Substitutions in a minibinder against 3-dehydroquinate dehydratase

The target is 3-dehydroquinate dehydratase from Francisella tularensis subsp. mediasiatica.

Target sequence: MDVLVINGPNLNLLGTRQPRFYGHKTLADINNDLLKIAKENNINIDFYQSNHEGQIIDKIQQTAAKIIIINPAAFTHTSVAIRDAFLAINKPFIEIHLSNIYNREEFRTKSFLSDIAYGCIFGFGPNGYTLALIEAINYINMKGE

Starting binder sequence: SEEAREARAREEVSVLVKRALALLREEGNLDDFEEIRQIMKQLRDKLQPLPEPVVVTLPSGKEFAMIFNN

A model of the two together, with the target as the first chain:
Amino acid sequence: MDVLVINGPNLNLLGTRQPRFYGHKTLADINNDLLKIAKENNINIDFYQSNHEGQIIDKIQQTAAKIIIINPAAFTHTSVAIRDAFLAINKPFIEIHLSNIYNREEFRTKSFLSDIAYGCIFGFGPNGYTLALIEAINYINMKGE
Amino acid sequence: SEEAREARAREEVSVLVKRALALLREEGNLDDFEEIRQIMKQLRDKLQPLPEPVVVTLPSGKEFAMIFNN
């Protein structure tokens, strides 16, 4: 397994709720776009979505992926536990958000993950997933030398 | 100076991001994917030495932010 994409709470509703804010692409649409790119680059990719903090933590601990792409949704602003899971496994991850979190409600401007992430890509809508995957591929190619 | 270096880096990041977004609208072009890959390498190299996130605002008012940590 090369890349694991994790989507946090409520992201299973993408494309059906608040499309003016988040766009019309569903999570399945995004995952299909990423799968095409991964196949073209001989990258094994897996997808996981959960509304449950503990399930996300367990997935982070159990994955064999070389790099994680995570949209933690609301857990971005609340979860020391997810932060600690990433610190424990010492695997790189790219944090993404569809919107720019710095231009939202003040309690949503802080991330528990961004200071320990490999990188952060905020505000690109669904394209943020694509850019994160491309950089994950760059990361894997550097390590596979 | 550090302020001048940071201002130049933010301008360069803005240009690279706008190019990457333009290329993403042209699906299926293999040369476009390789160019985007190289843009991401340049973005990482330019962003890693910066102490703060780079926030770029498009003329439409849309904002994006990027960080790459060491």
């Amino acid at each position: 397994m090369d890349v694991l994409v994790i989507n946090g709470p409520n992201l299973n509703l993408l494309g059906t709720r608040q499309p003016r804010f988040y766009g019309h692409k569903t999570l399945a649409d995004i995952n299909n776009d990423l799968l095409k790119i991964a196949k073209e680059n001989n990258i094994n990719i897996d997808f996981y979505q959960s509304n449950h903090e503990g399930q996300i933590i367990d997935k982070i601990q159990q994955t064999a992926a070389k790099i994680i792409i995570i949209n933690p949704a609301a857990f971005t602003h609340t979860s020391v536990a997810i932060r600690d899971a990433f610190l424990a496994i010492n695997k790189p991850f790219i944090e993404i958000h569809l919107s720019n979190i710095y231009n939202r409600e003040e309690f949503r401007t802080k991330s528990f993950l961004s200071d320990i992430a490999y990188g952060c890509i905020f505000g690109f809508g669904p394209n943020g997933y694509t850019l994160a995957l491309i950089e994950a591929i760059n990361y894997i190619n550097m390590k596979g030398e | 100076s550090e302020e001048a270096r940071e201002a130049r880096a933010r301008e360069e990041v803005s240009v690279l991001v706008k190019r990457a977004l333009a290329l993403l609208r042209e699906e299926g072009n293999l040369d476009d994917f390789e160019e985007i890959r190289q843009i991401m390498k340049q973005l990482r190299d330019k962003l890693q030495p910066l102490p703060e996130p780079v926030v770029v605002t498009l003329p439409s008012g849309k904002e994006f932010a990027m960080i790459f940590n060491n």

Every structure and outcome here comes from computational prediction, and none from an experiment.

1. Can you tell whether P53I+N69Q in the binder damages the interface? Result: No, predicted binding holds, and the start remains the running best. In a binder loop, I53 keeps proline's contact with target Y102 and adds target F122. Q69, a longer amide, repeats asparagine's hydrogen bonds to the backbone of target S114, A117 and Y118, which may explain why so little changes.

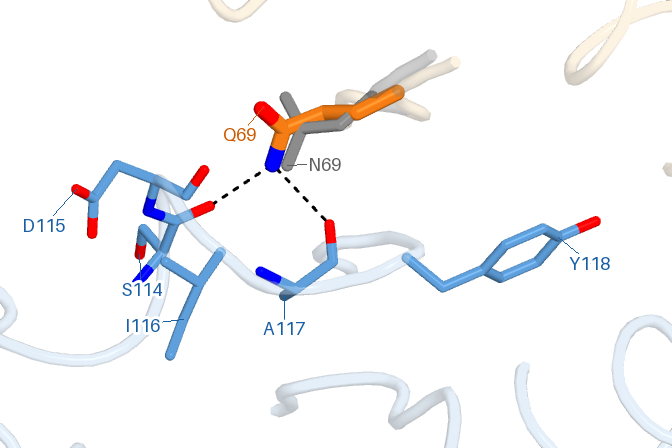
N69Q beside target S114 to Y118, with the old side chain gray, the new one orange and target residues blue. Only one of the repeated predictions is pictured each time, with dashes for its possible hydrogen bonds; a bond that most other predictions lack is treated as absent in the text.

2. Does P59D+I67G damage binding to the target? Result: It doesn't; predicted binding improves slightly, and both substitutions carry forward. In the binder's second strand, G67 gives up isoleucine's packing against target C120 but keeps the backbone hydrogen bond, suggesting that strand pairing matters more here than the side chain. Loop position 59 has no lasting target contact in either form. The contacts do not explain the gain.

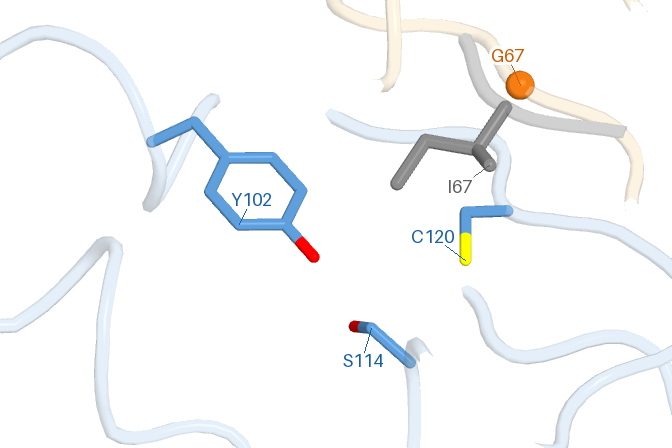
I67G with target Y102, S114 and C120.

3. Does the V17F+R37H variant lose or gain affinity relative to the running best? Result: It loses predicted affinity and is set aside. In the first helix, F17 rests against target F124 as valine does. In the second, H37 still touches target I134 but loses arginine's packing and hydrogen bonds with target N138. Histidine's shorter reach is a plausible cause, though the bulkier F17 could contribute.

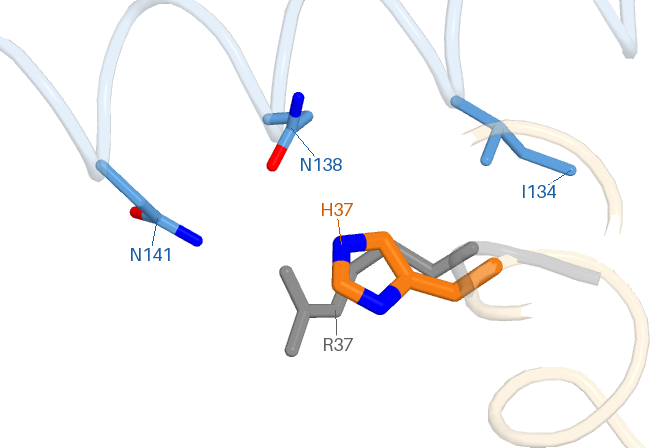
R37H with target I134, N138 and N141.

4. What's the verdict on F64V+N70S? Result: Favourable: modelled binding improves, and this becomes the running best. V64 retains phenylalanine's contacts with target G123 and F124, while nearby binder K62 gains a hydrogen bond to the backbone of target G123. Terminal position 70 stays unengaged. Valine's preference for strands may help, but neither substitution is tested alone.

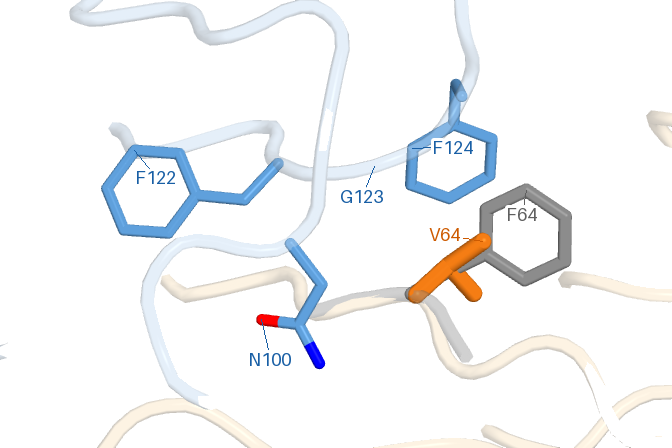
F64V with target N100, F122, G123 and F124.

5. Will the target be bound less tightly after M40Y+K62T? Result: Yes, far less tightly in the prediction, so both are dropped. M40, in the binder's second helix, lies against hydrophobic target L131 and I134. Tyrosine keeps these contacts, reaches target E135 and hydrogen-bonds to the backbone of L131. However, binder F33 loses target I37, and binder R37 loses target I134 and one bond to N138, suggesting that the rigid ring displaces the helix. T62 also gives up the bond to target G123, so the blame may be shared.

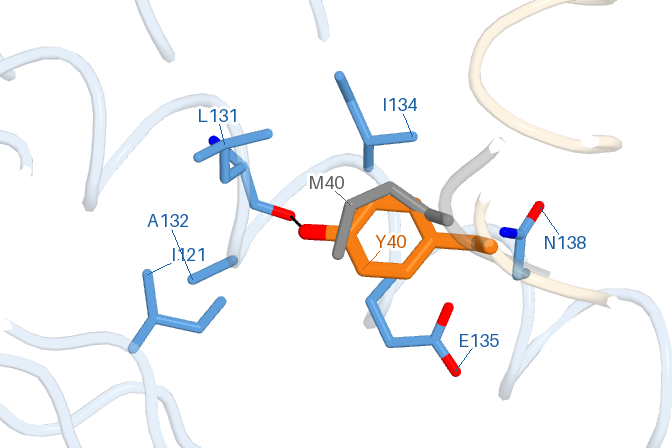
M40Y with target I121, L131, I134, E135 and N138.

6. Would you say G67Y+N69K damages the interface? Result: No, binding is expected to hold, and the running best stays. Y67 restores side-chain packing against target C120. K69 trades asparagine's hydrogen bonds to target S114 and A117 for packing against A117 and Y118. Both positions keep their backbone pairing, which probably lets them accept such different side chains.

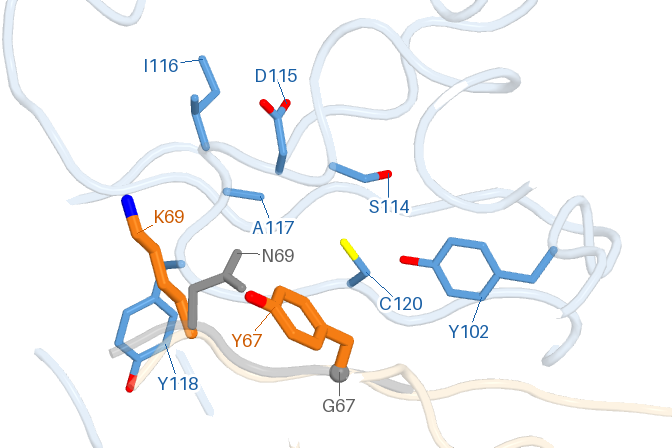
G67Y+N69K with target Y102, S114 to Y118, and C120.

7. Does A4E+L21A damage binding? Result: It doesn't; computed binding is stable, and neither substitution is kept. Both lie in the first helix, where position 4 makes no regular target contact. Shortening L21 removes most of its contact with target F124. That packing may be dispensable, or new hydrogen bonds from binder E26 to target K25 and N127 may compensate.

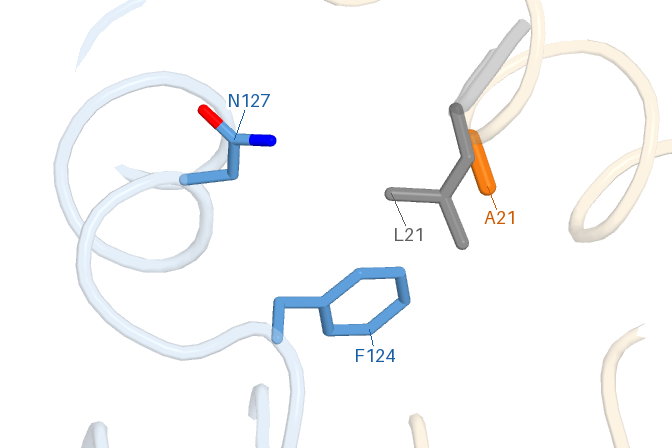
L21A with target F124 and N127.

8. Could you tell me whether A7E+L21A loses or gains affinity against the running best? Result: Neither gain nor loss is predicted, so nothing carries forward. Position 7 in the first helix remains outside the interface, and A21 again only grazes target F124. Binder E27 gains a salt bridge with target K36 while binder K62 loses its bond to target G123, changes that may offset each other.

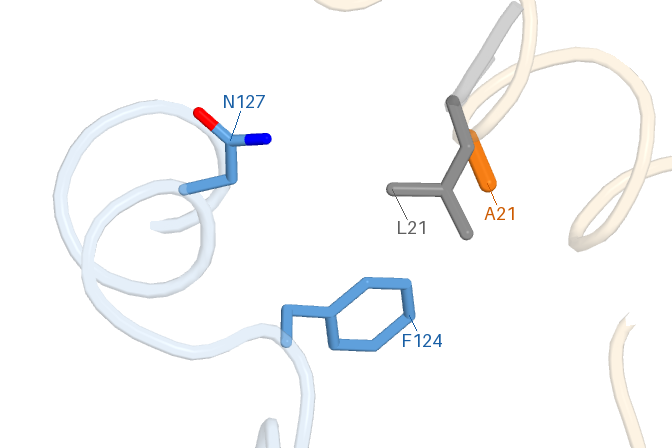
L21A beside target F124 and N127.

9. What's the verdict on K62L+E63Q? Result: Neutral. Predicted binding is unchanged, as is the running best. In the second strand, L62 exchanges lysine's hydrogen bond to target G123 for hydrophobic contact with target I101. Where glutamate only brushes the surface, Q63 lies against target I101 and Y102 and hydrogen-bonds to the latter. The G123 bond looks replaceable, which casts more suspicion on M40Y in round 5.

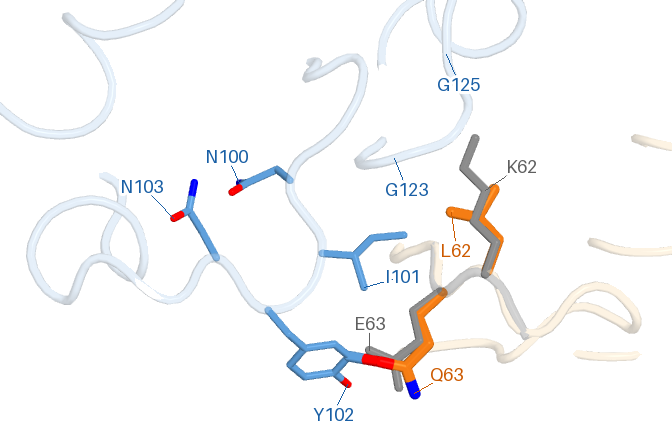
K62L+E63Q with target N100 to N103, G123 and G125.

10. Will the target be held less tightly after R44K+N69L? Result: No, about equally tightly in the model, and the pair is not retained. R44, in the second helix, forms a salt bridge with target E135 and touches target M142; lysine instead contacts and hydrogen-bonds to target Y118. L69 cannot make asparagine's side-chain bonds, but leans on target A117 and Y118 and preserves the backbone pairing. The new contacts may make up for the old.

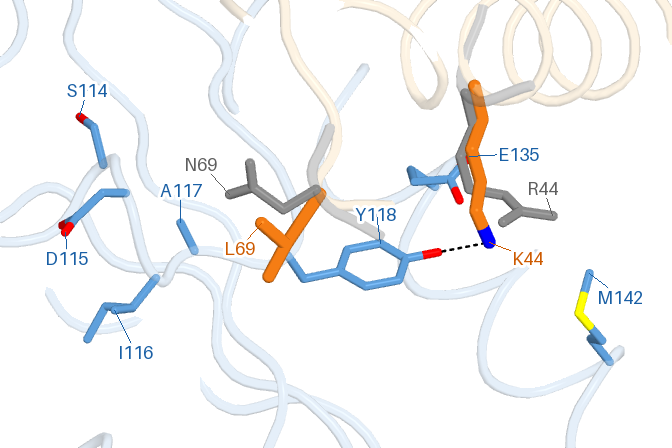
R44K+N69L with target S114 to Y118, E135 and M142.

11. Can you tell whether K41S+N69V harms the interface? Result: No, predicted binding holds, leaving the running best in place. In the second helix, the short S41 loses most of lysine's contact with target N138. V69 sheds the amide's hydrogen bonds, touches target A117 and keeps the backbone bond to target Y118. Once more, the main chain seems to be what counts at position 69.

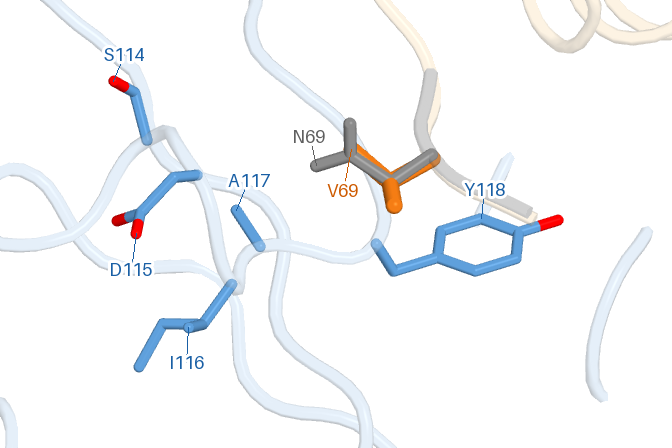
N69V with target S114 to Y118.

12. Does L21Q+F33H damage binding to the target? Result: It doesn't; modelled binding is stable, and the running best stands. Polar Q21 only skims target F124, where leucine packs. In the second helix, H33 keeps phenylalanine's contact with target I37 but loses target N41 and I134. Binder R37 gains a hydrogen bond to target N41, and binder L24 reaches target T130, perhaps covering the losses.

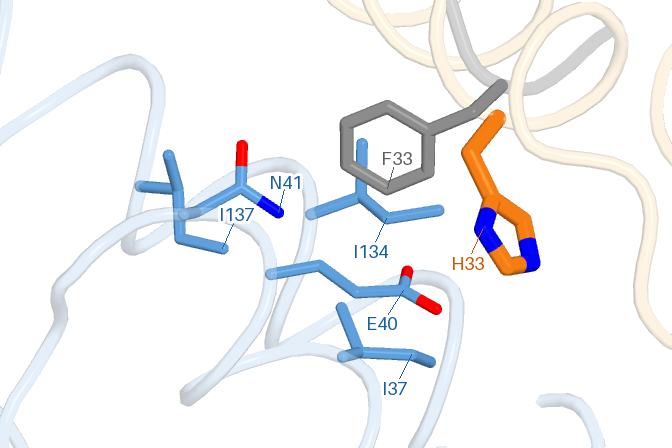
F33H with target I37, E40, N41, I134 and I137.

13. Does the L21A+D59P variant lose or gain affinity? Result: Neither, by prediction, and it is passed over. A21 has no lasting contact in place of leucine's with target F124, further suggesting that this packing is optional. Restoring proline at loop position 59 leaves that site outside the interface.

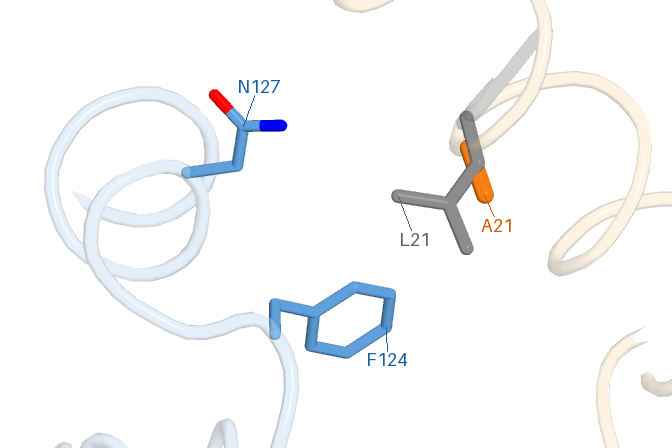
L21A near target F124 and N127.

14. What's the verdict on R25G+K62Q? Result: Neutral, with computed binding unchanged and neither substitution adopted. In the loop after the first helix, R25 has no stable partner on the target, whereas G25 makes a backbone hydrogen bond to target N127, possibly through glycine's flexibility. Q62 can donate a hydrogen bond as lysine does and keeps the link to target G123.

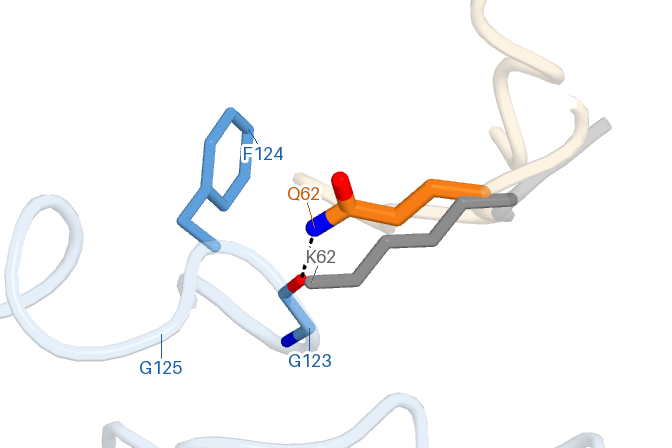
K62Q with target G123, F124 and G125.

15. Will the target be bound less tightly after E6K+L21A? Result: No, predicted binding is about as tight, and the running best stays. The charge reversal falls at a first-helix position that does not engage the target. A21 again lets go of target F124, while binder L30 gains contact with target I37 and T130, so nearby packing may be adjusting.

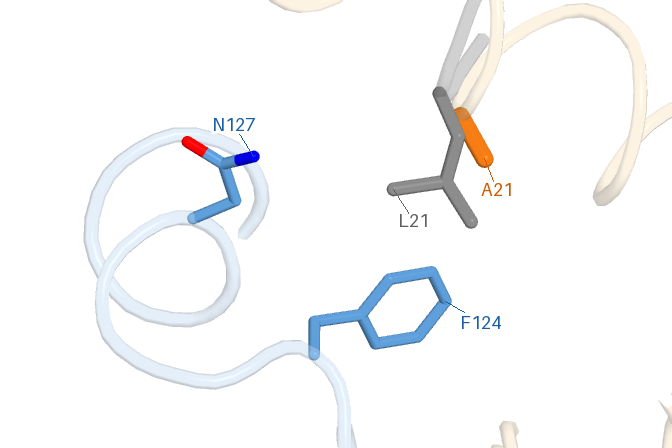
L21A alongside target F124 and N127.

16. Would you say R25G+D32H damages the interface? Result: No, it slightly benefits predicted binding and becomes the running best. G25 again gains the backbone bond to target N127, and binder L30 meets target I37. Loop position 32 has no persistent target contact with either residue. Both new contacts also appear in the neutral round 14, so they alone do not explain the gain.

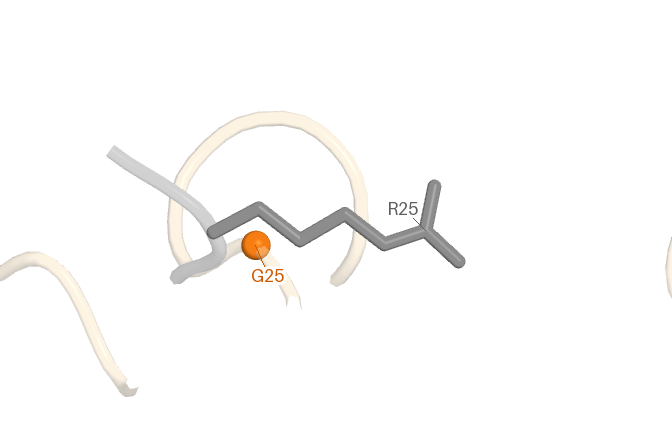
R25G, with no target residue near enough to be drawn.

17. Does F33H+M40Q damage binding? Result: It does; predicted binding suffers, and the pair is dropped. H33 leaves target N41 and I134 to touch and hydrogen-bond with target E40. Binder Q40 keeps target I134 and adds E135, but loses methionine's contact with L131. Since F33H is tolerated in round 12, a polar amide on this hydrophobic patch is the likelier cause, although the backgrounds differ and M40Q is not isolated.

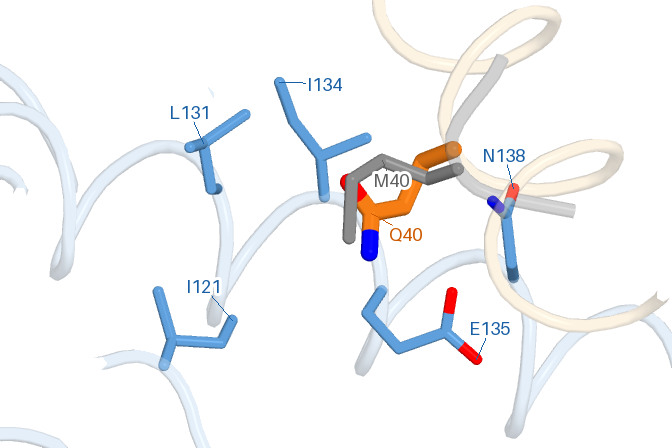
M40Q with target I121, L131, I134, E135 and N138.

The best design overall comes from round 16. It carries R25G+D32H+P59D+F64V+I67G+N70S, has a confidently modelled interface, and is predicted to bind far better than the start.

Final binder sequence: SEEAREARAREEVSVLVKRALALLGEEGNLDHFEEIRQIMKQLRDKLQPLPEPVVVTLDSGKEVAMGFNS

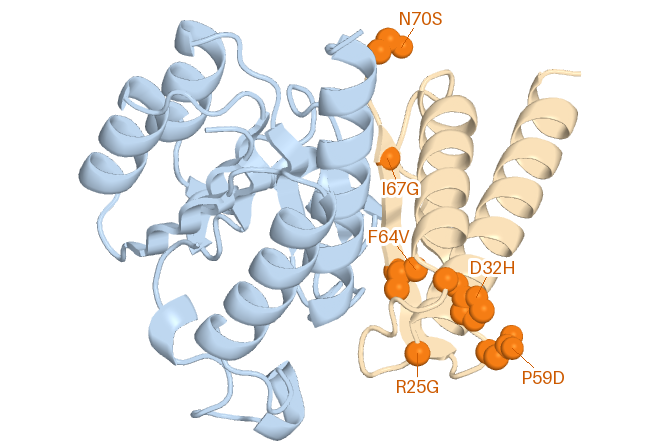
The final complex, with the target pale blue, the binder pale orange and side chains that differ from the start as orange spheres.

The predictions favour a binder that pairs a strand with the target and covers the neighbouring hydrophobic surface with helices. The backbones of binder A65, G67 and N69 bond to target F122, C120 and Y118, with considerable side-chain freedom at positions 67 and 69. Hydrophobic binder V64, M66 and F68 pack alongside, and position 64 needs no aromatic ring. Binder V17, L24 and I36 cover target F124, L131 and I134 respectively, while glycine at binder position 25 allows a backbone bond to target N127.

In the binder's second helix, the predictions favour a flexible hydrophobic methionine at 40 and a long, hydrogen-bonding arginine at 37, facing target L131, I134 and N138. Binder positions 21, 41, 44 and 62 are more forgiving. The substitutions to avoid are bulky tyrosine or polar glutamine at 40 and histidine at 37: every predicted loss includes one of them, though always with a second substitution.